A phenylalanine sits in a loop of the mRNA interferase YoeB from the Parcubacteria group, its ring flanked in the sequence by a proline and a histidine. Nearby lie more histidines and, on strands, a tryptophan and another phenylalanine. This is the surface our nanobody faces.

Target sequence: MRIFFTSRFERSFKGLVSQLQQLARMKIDLFRESPFHPTLHTHKLSNSELWAFSVDNKNRVIFRFQKDGEALLINIGDHSIYRKIA

Starting nanobody: QVKLQESGGGLVQPGGSLRLSCASSVPLSRFDAMGWYRQAPGKQRELVAGIVDNGVTFYADSVKGRFTISRDDAKNTVFLQMNSLTTEDTAVYYCNAFVNERGENYHYWGQGTQVTVSS

This is the structural model for those sequences.
């Protein structure tokens, strides 16, 4: 699966501590190969074309599936990132 | 009770085609995504193709351009059209349905259908 990043995702990612950045890269690699892998806890967000998967207990990636089998990663961070979508 | 039943597997020569079917006991609209996985002897189960509830499809690199996933909601059935088969495609193929309900993720699996590409 081809992965694209928004400017918002890139900015939020840069704000994460190094250890969390490394974990996020590992989870994104797993997502590329198996988007519904159990450890990702992938789920659709209510009333939305947006989805989320887990980096750890507190941190999520918000994304959407796009045509041509692509995924656009929109934001990363704790639960506060859900408010920034609305 | 969700049941998935695969059919359409068999023995085929290299370069041949097969069409797999996965019949669901419930409407496909109940699921957030569906897909096909395969497991060859001595290997881990791997994703082959997926279809999201909004119709977006995705494929493993090894099958892209040769395999096509589709769904027929009226028949509660998901299909995998497999063209240009090679011996590397020999595996048991499993249908999968995924849904998140009340914050919990559920995977439903069929029992599998054998595909054998003999050289």

Residues are numbered sequentially along each chain, without an antibody numbering scheme. All structures and outcomes here are computed, and none has been confirmed by experiment.

At the start, the target's loop phenylalanine, F36, touches the binder's A33 (CDR1), F58 (CDR2), and F98 and H107 (CDR3). Each mutant is built on and compared with the reference, the best design so far.

## Mutant 1: D53E and N54E

What happens when neighbouring CDR2 residues both become glutamate, through D53E and N54E?

Prediction: The pair destabilizes the complex. The binder's D53 forms a salt bridge with target K44, while N54 has no steady contact. Glutamate keeps the charge at 53 but reaches farther, and the second mutation adds another negative charge beside it. The mutant cannot be placed with confidence, so either could be responsible.

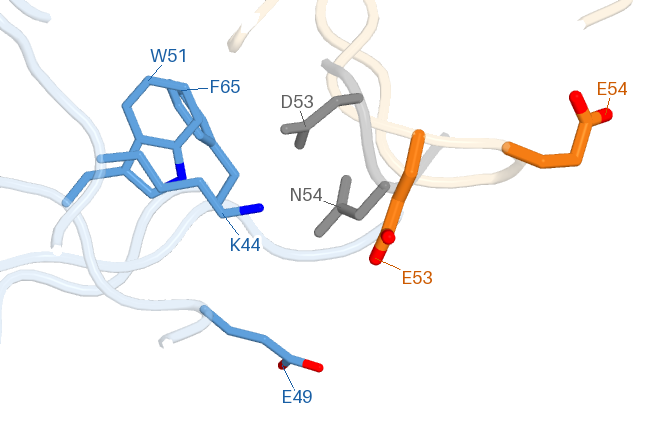
D53E and N54E near target K44, E49, W51 and F65, with old side chains in gray, new ones in orange and target residues in blue. The close-ups each come from a single predicted structure, whose polar contacts are dashed; the description keeps to bonds found in a majority of the models.

## Mutant 2: F58L

How does F58L, which trades a CDR2 ring for a branched chain, compare?

Prediction: It comes out about level, and the reference stays. F58 lies against target M1, P35, F36 and F65. Leucine keeps F65 and reaches G69 but gives up the rest, and binder H107 stops packing against F36. A smaller hydrophobic side chain apparently suffices here.

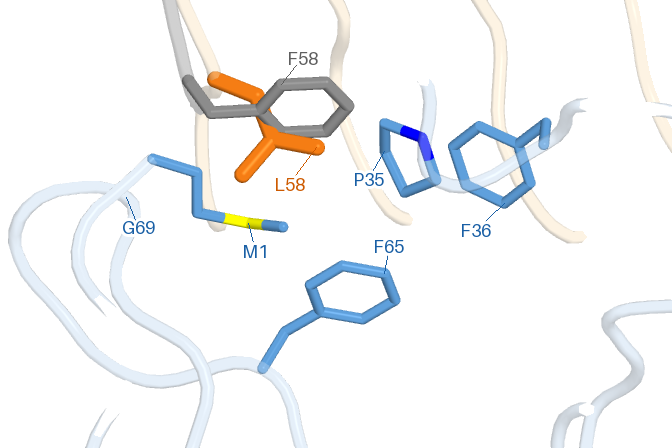
F58L beside target M1, P35, F36, F65 and G69.

## Mutant 3: V56E

What does a negative charge do in CDR2, with V56E?

Prediction: The mutant is a poorer predicted binder and is dropped. V56 rests on target F65 and Q66, and with glutamate no reliable binding mode emerges. A carboxylate is probably costly to shield from water against a phenyl ring, and the nearby target D68 may repel it.

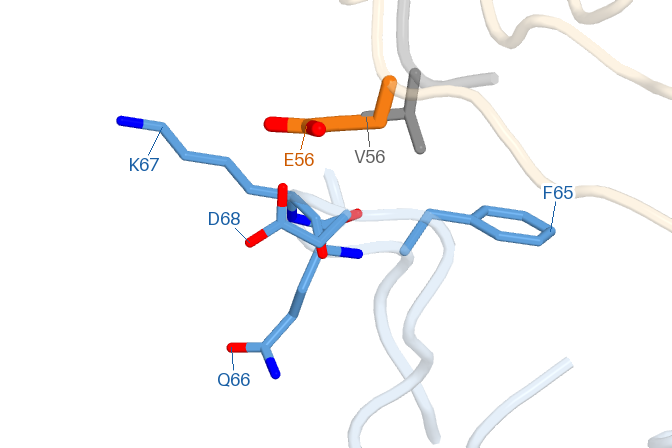
V56E beside target F65, Q66, K67 and D68.

## Mutant 4: D32M and F58L

Suppose D32M in CDR1 joins F58L. Where does that leave the design?

Prediction: It falls behind the reference. Binder D32 touches target W51, and methionine might seem a natural partner for that ring, yet the mutant's position on the target becomes uncertain. Since F58L alone changes little, suspicion falls on D32M or on the combination.

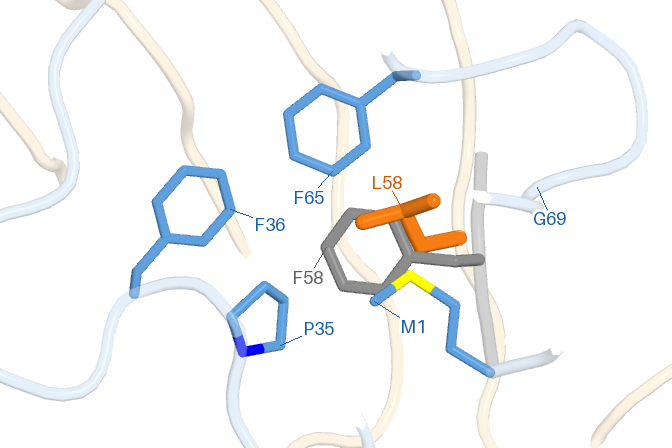
F58L, one mutation of this pair, near target M1, P35, F36, F65 and G69.

## Mutant 5: V52I and N105W

What follows from enlarging residues in both CDR2 and CDR3, with V52I and N105W?

Prediction: The complex is strongly destabilized, and neither mutation is kept. Binder V52 sits against target W51 and F65, while N105 hydrogen-bonds to the backbone of target T42. Isoleucine adds only a carbon, whereas tryptophan replaces a small amide with a bulky ring system. That makes N105W the likelier cause, though no trustworthy pose shows it.

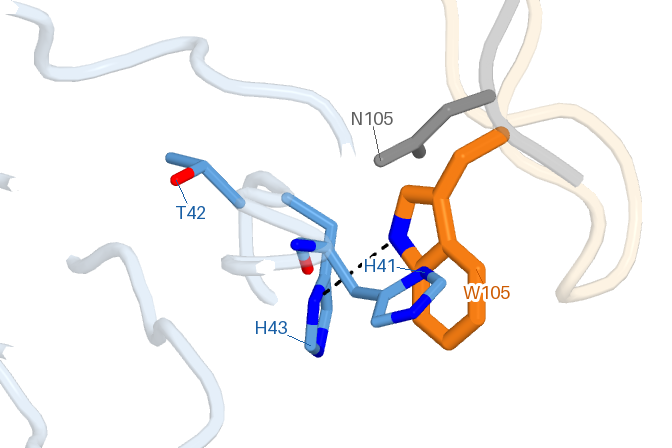
N105W near target H41, T42 and H43.

## Mutant 6: D32M and H107M

How do methionines fare in CDR1 and CDR3, as D32M and H107M?

Prediction: They come out behind, and the reference stands. Binder H107 both leans on target F36 and hydrogen-bonds to its backbone, a polar role that methionine is ill suited to fill. D32M also alters the residue facing target W51. The modelled arrangement is too uncertain to divide the blame.

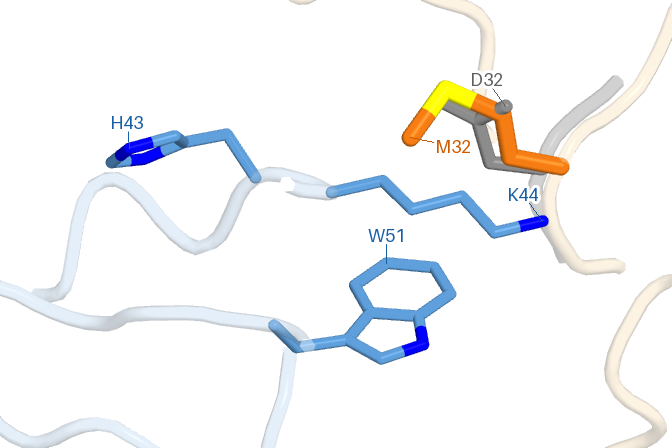
D32M near target H43, K44 and W51.

## Mutant 7: V52I and D53P

What if V52I is paired with its CDR2 neighbour, D53P?

Prediction: This is a poorer predicted binder, so it is set aside. Proline cannot make the salt bridge from binder D53 to target K44, and it restricts the backbone next to position 52, which faces target W51 and F65. Either effect could explain the lack of a settled pose, but D53P is not tested alone.

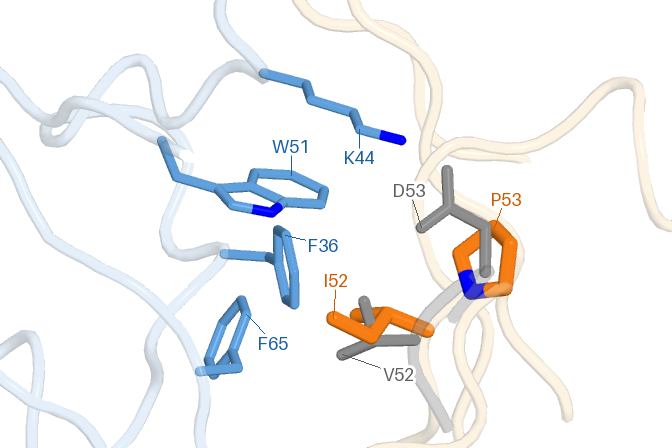
V52I and D53P near target F36, K44, W51 and F65.

## Mutant 8: N54D and N105L

What comes of replacing asparagines in CDR2 and CDR3, through N54D and N105L?

Prediction: The mutant lands far behind and is discarded. Leucine is close to asparagine in size, but its side chain cannot hydrogen-bond to the backbone of target T42. N54D, meanwhile, puts a charge beside binder D53. Both are plausible costs, and the new contacts cannot be read reliably.

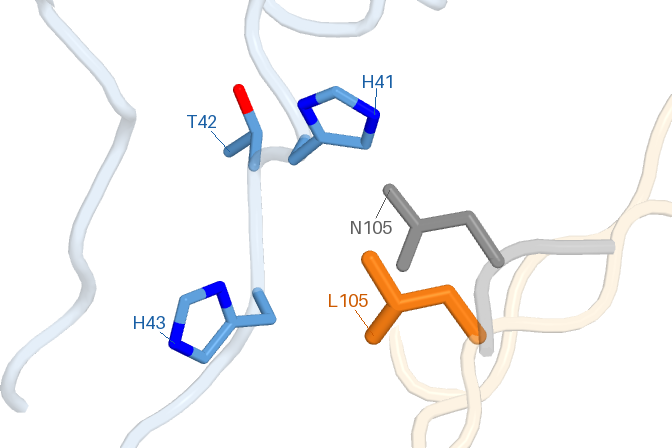
N105L near target H41, T42 and H43.

## Mutant 9: N54R

How does CDR2 respond to a positive charge, with N54R alone?

Prediction: The mutation destabilizes the complex and is not kept. Arginine could in principle pair with target E49, but no dependable arrangement appears. As binder N54 has no steady target contact, contacts do not explain the loss. Asparagine may instead help shape the CDR2 turn.

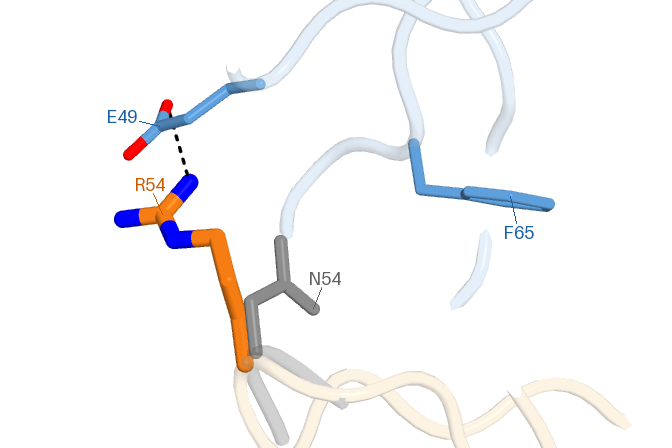
N54R near target E49 and F65.

## Mutant 10: N54W and F58L

And what about a ring at that position, N54W, together with F58L?

Prediction: The result is a much poorer predicted binder, leaving the reference unchanged. The model cannot firmly place the mutant. Leucine at 58 is tolerated alone, so tryptophan probably disturbs CDR2, perhaps more readily once the F58 ring is gone from target P35 and F36.

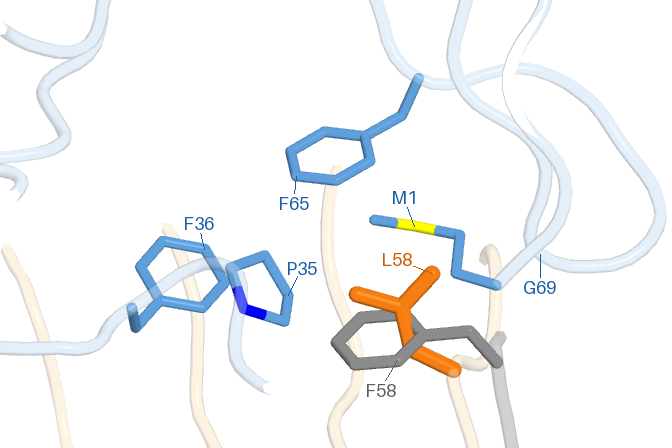
F58L, the partner of N54W here, near target M1, P35, F36, F65 and G69.

## Mutant 11: N100L

What does N100L do to CDR3?

Prediction: It comes out behind and is dropped. Binder N100 lies against target H43, and with leucine the binding mode is in doubt. A flat, polar amide may suit the histidine ring better than a branched hydrocarbon does.

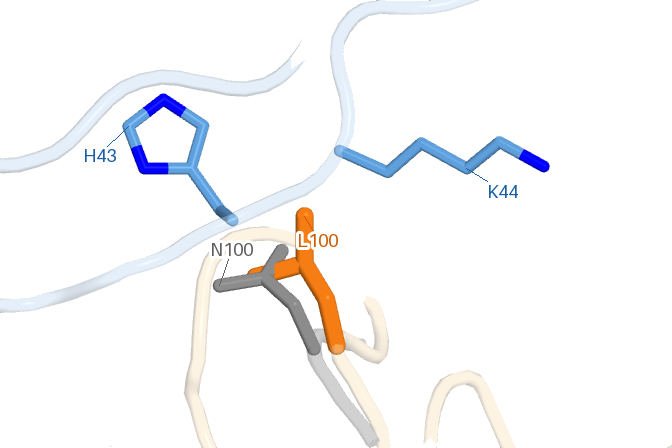
N100L, laid onto the earlier design's pose, near target H43 and K44.

## Mutant 12: N100Y and N105Q

How does CDR3 fare with N100Y and N105Q together?

Prediction: The pair stabilizes the complex, and this mutant becomes the reference. Y100 keeps the contact with target H43, now offering a flat ring with a polar tip. Q105 gives up the bond to target T42, but its longer amide hydrogen-bonds to target H41 and the backbone of P38, and packs against both. The richer contacts at 105 are suggestive, though the gain belongs to the pair.

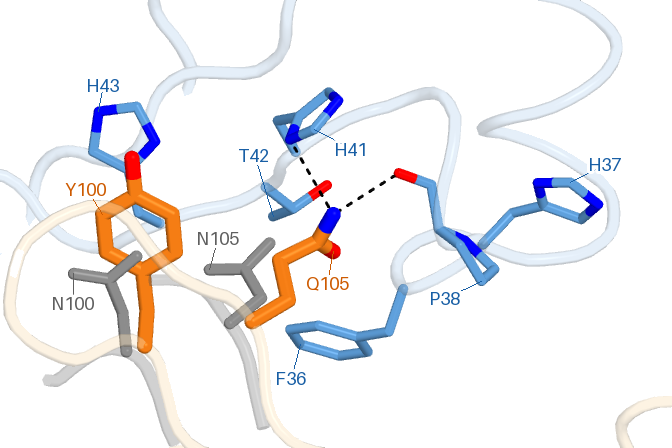
N100Y and N105Q with target F36, H37, P38, H41, T42 and H43.

## Mutant 13: Q105V

What happens if that glutamine becomes valine, in Q105V?

Prediction: The mutant falls behind, so Q105 stays. Valine still touches target H41 but loses the hydrogen bonds and the contact with P38. A new contact between binder F98 and target T42 does not make up for this. The position appears to reward reach and a polar end.

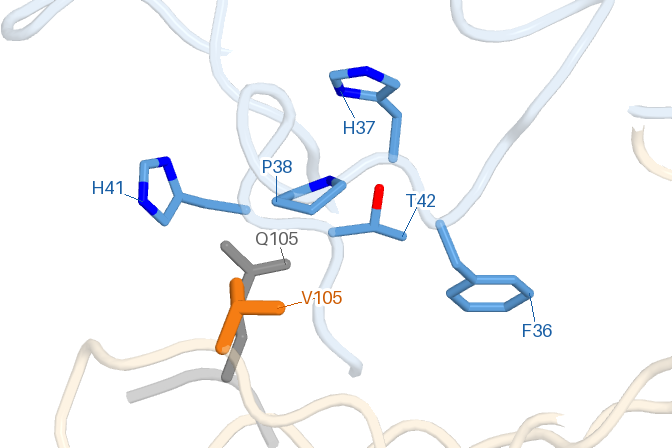
Q105V near target F36, H37, P38, H41 and T42.

## Mutant 14: V52Y and Y100S

What if CDR2 gains a tyrosine and CDR3 loses one, through V52Y and Y100S?

Prediction: The complex is greatly destabilized, and the reference holds. In the reference, binder V52 nestles among target F36, W51 and F65, where tyrosine may be too large. Serine also removes the ring that meets target H43. With no convincing pose, the two effects cannot be separated.

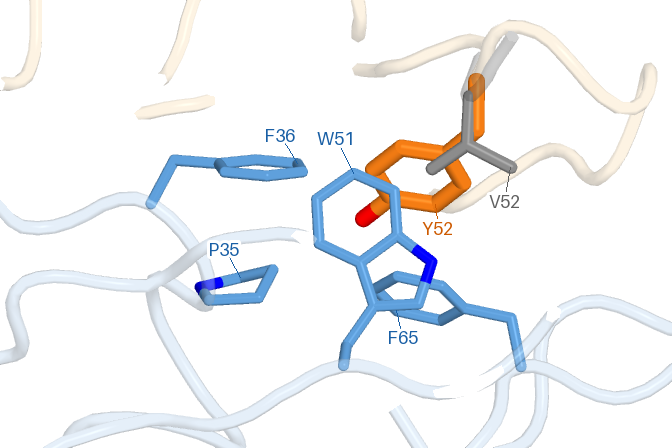
V52Y near target P35, F36, W51 and F65.

## Mutant 15: V56Y

What does tyrosine do farther along CDR2, with V56Y?

Prediction: This is a better predicted binder and the new reference. Y56 keeps valine's contacts with target F65 and Q66 and extends to K67. Its ring probably covers more of this surface, including the hydrocarbon stem of the lysine, without the charge that glutamate brings.

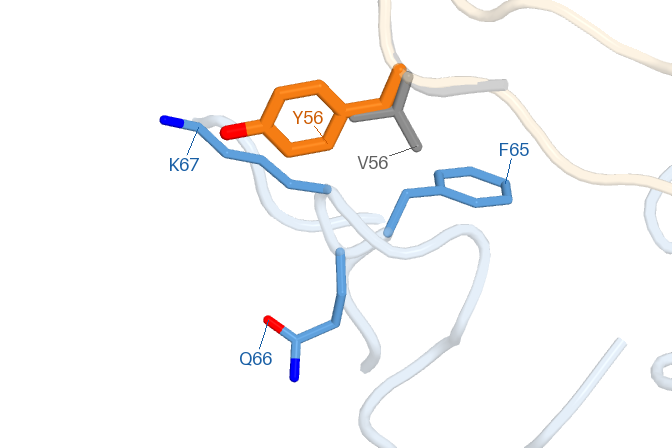
V56Y against target F65, Q66 and K67.

## Mutant 16: V52T and Y56H

How do the more polar V52T and Y56H compare in CDR2?

Prediction: They come out far behind and are not carried forward. Threonine keeps target W51 and F65 but loses F36. Histidine holds only target F65, letting go of Q66 and K67. Binder K64 gains a hydrogen bond to the backbone of target D68, which evidently does not offset the thinner packing. Either mutation, or both, may account for the drop.

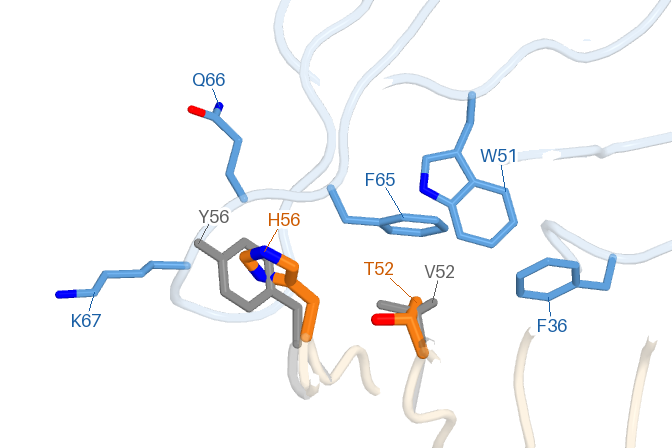
V52T and Y56H near target F36, W51, F65, Q66 and K67.

## Mutant 17: L28I and V52I

What results from two isoleucines, L28I in CDR1 and V52I in CDR2?

Prediction: The mutant comes out ahead and becomes the reference. Binder position 28 has no steady target contact before or after. I52 touches the same target residues as valine, F36, W51 and F65, and may fill the space among them more snugly, though an indirect effect of L28I is possible. The earlier losses involving V52I may therefore stem from its partners or from the different background.

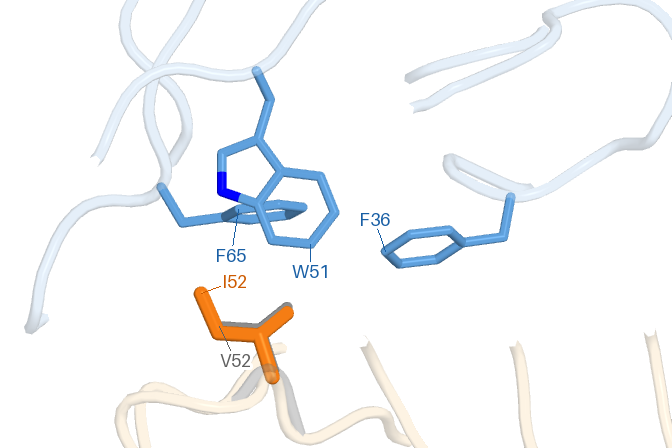
V52I among target F36, W51 and F65.

## What this target wants

The best design overall is mutant 17, carrying L28I, V52I, V56Y, N100Y and N105Q. It is a far better predicted binder than the starting nanobody, and its interface is modelled with confidence.

Final sequence: QVKLQESGGGLVQPGGSLRLSCASSVPISRFDAMGWYRQAPGKQRELVAGIIDNGYTFYADSVKGRFTISRDDAKNTVFLQMNSLTTEDTAVYYCNAFVYERGEQYHYWGQGTQVTVSS

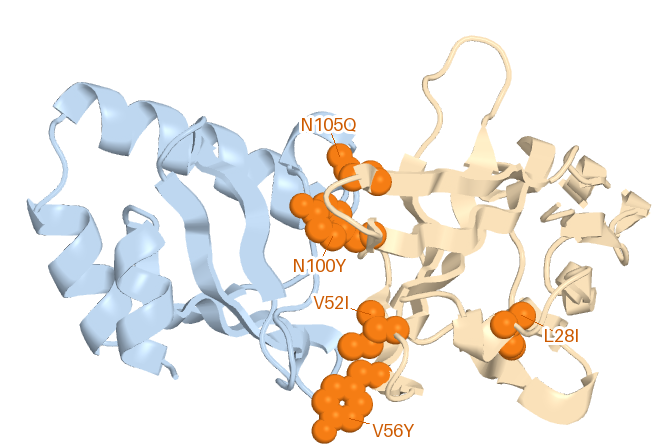
The whole final complex, with the target in pale blue, the binder in pale orange and the side chains that differ from the start as orange spheres.

The predictions favor hydrophobic packing on the target's aromatic patch of F36, W51 and F65. That means a branched aliphatic residue at binder position 52, tyrosine at 56 reaching along to target K67, and phenylalanine or leucine at 58. Binder A33, F98 and H107 complete the cover over target F36, with H107 also bonding to its backbone.

Around that patch, they favor side chains that can make polar contacts: binder D53 for the salt bridge to target K44, Q105 for hydrogen bonds to target P38 and H41, and, alongside it, Y100 against target H43. Binder D32 and N54 are best left alone, since every mutant altering them falls behind.

The clearest things to avoid, each predicted to weaken binding on its own, are glutamate at 56, arginine at 54, leucine at 100 and valine in place of glutamine at 105. Tyrosine or threonine at 52, histidine at 56, and replacements of D53 or H107 also look unfavorable, though that evidence comes only from paired mutations.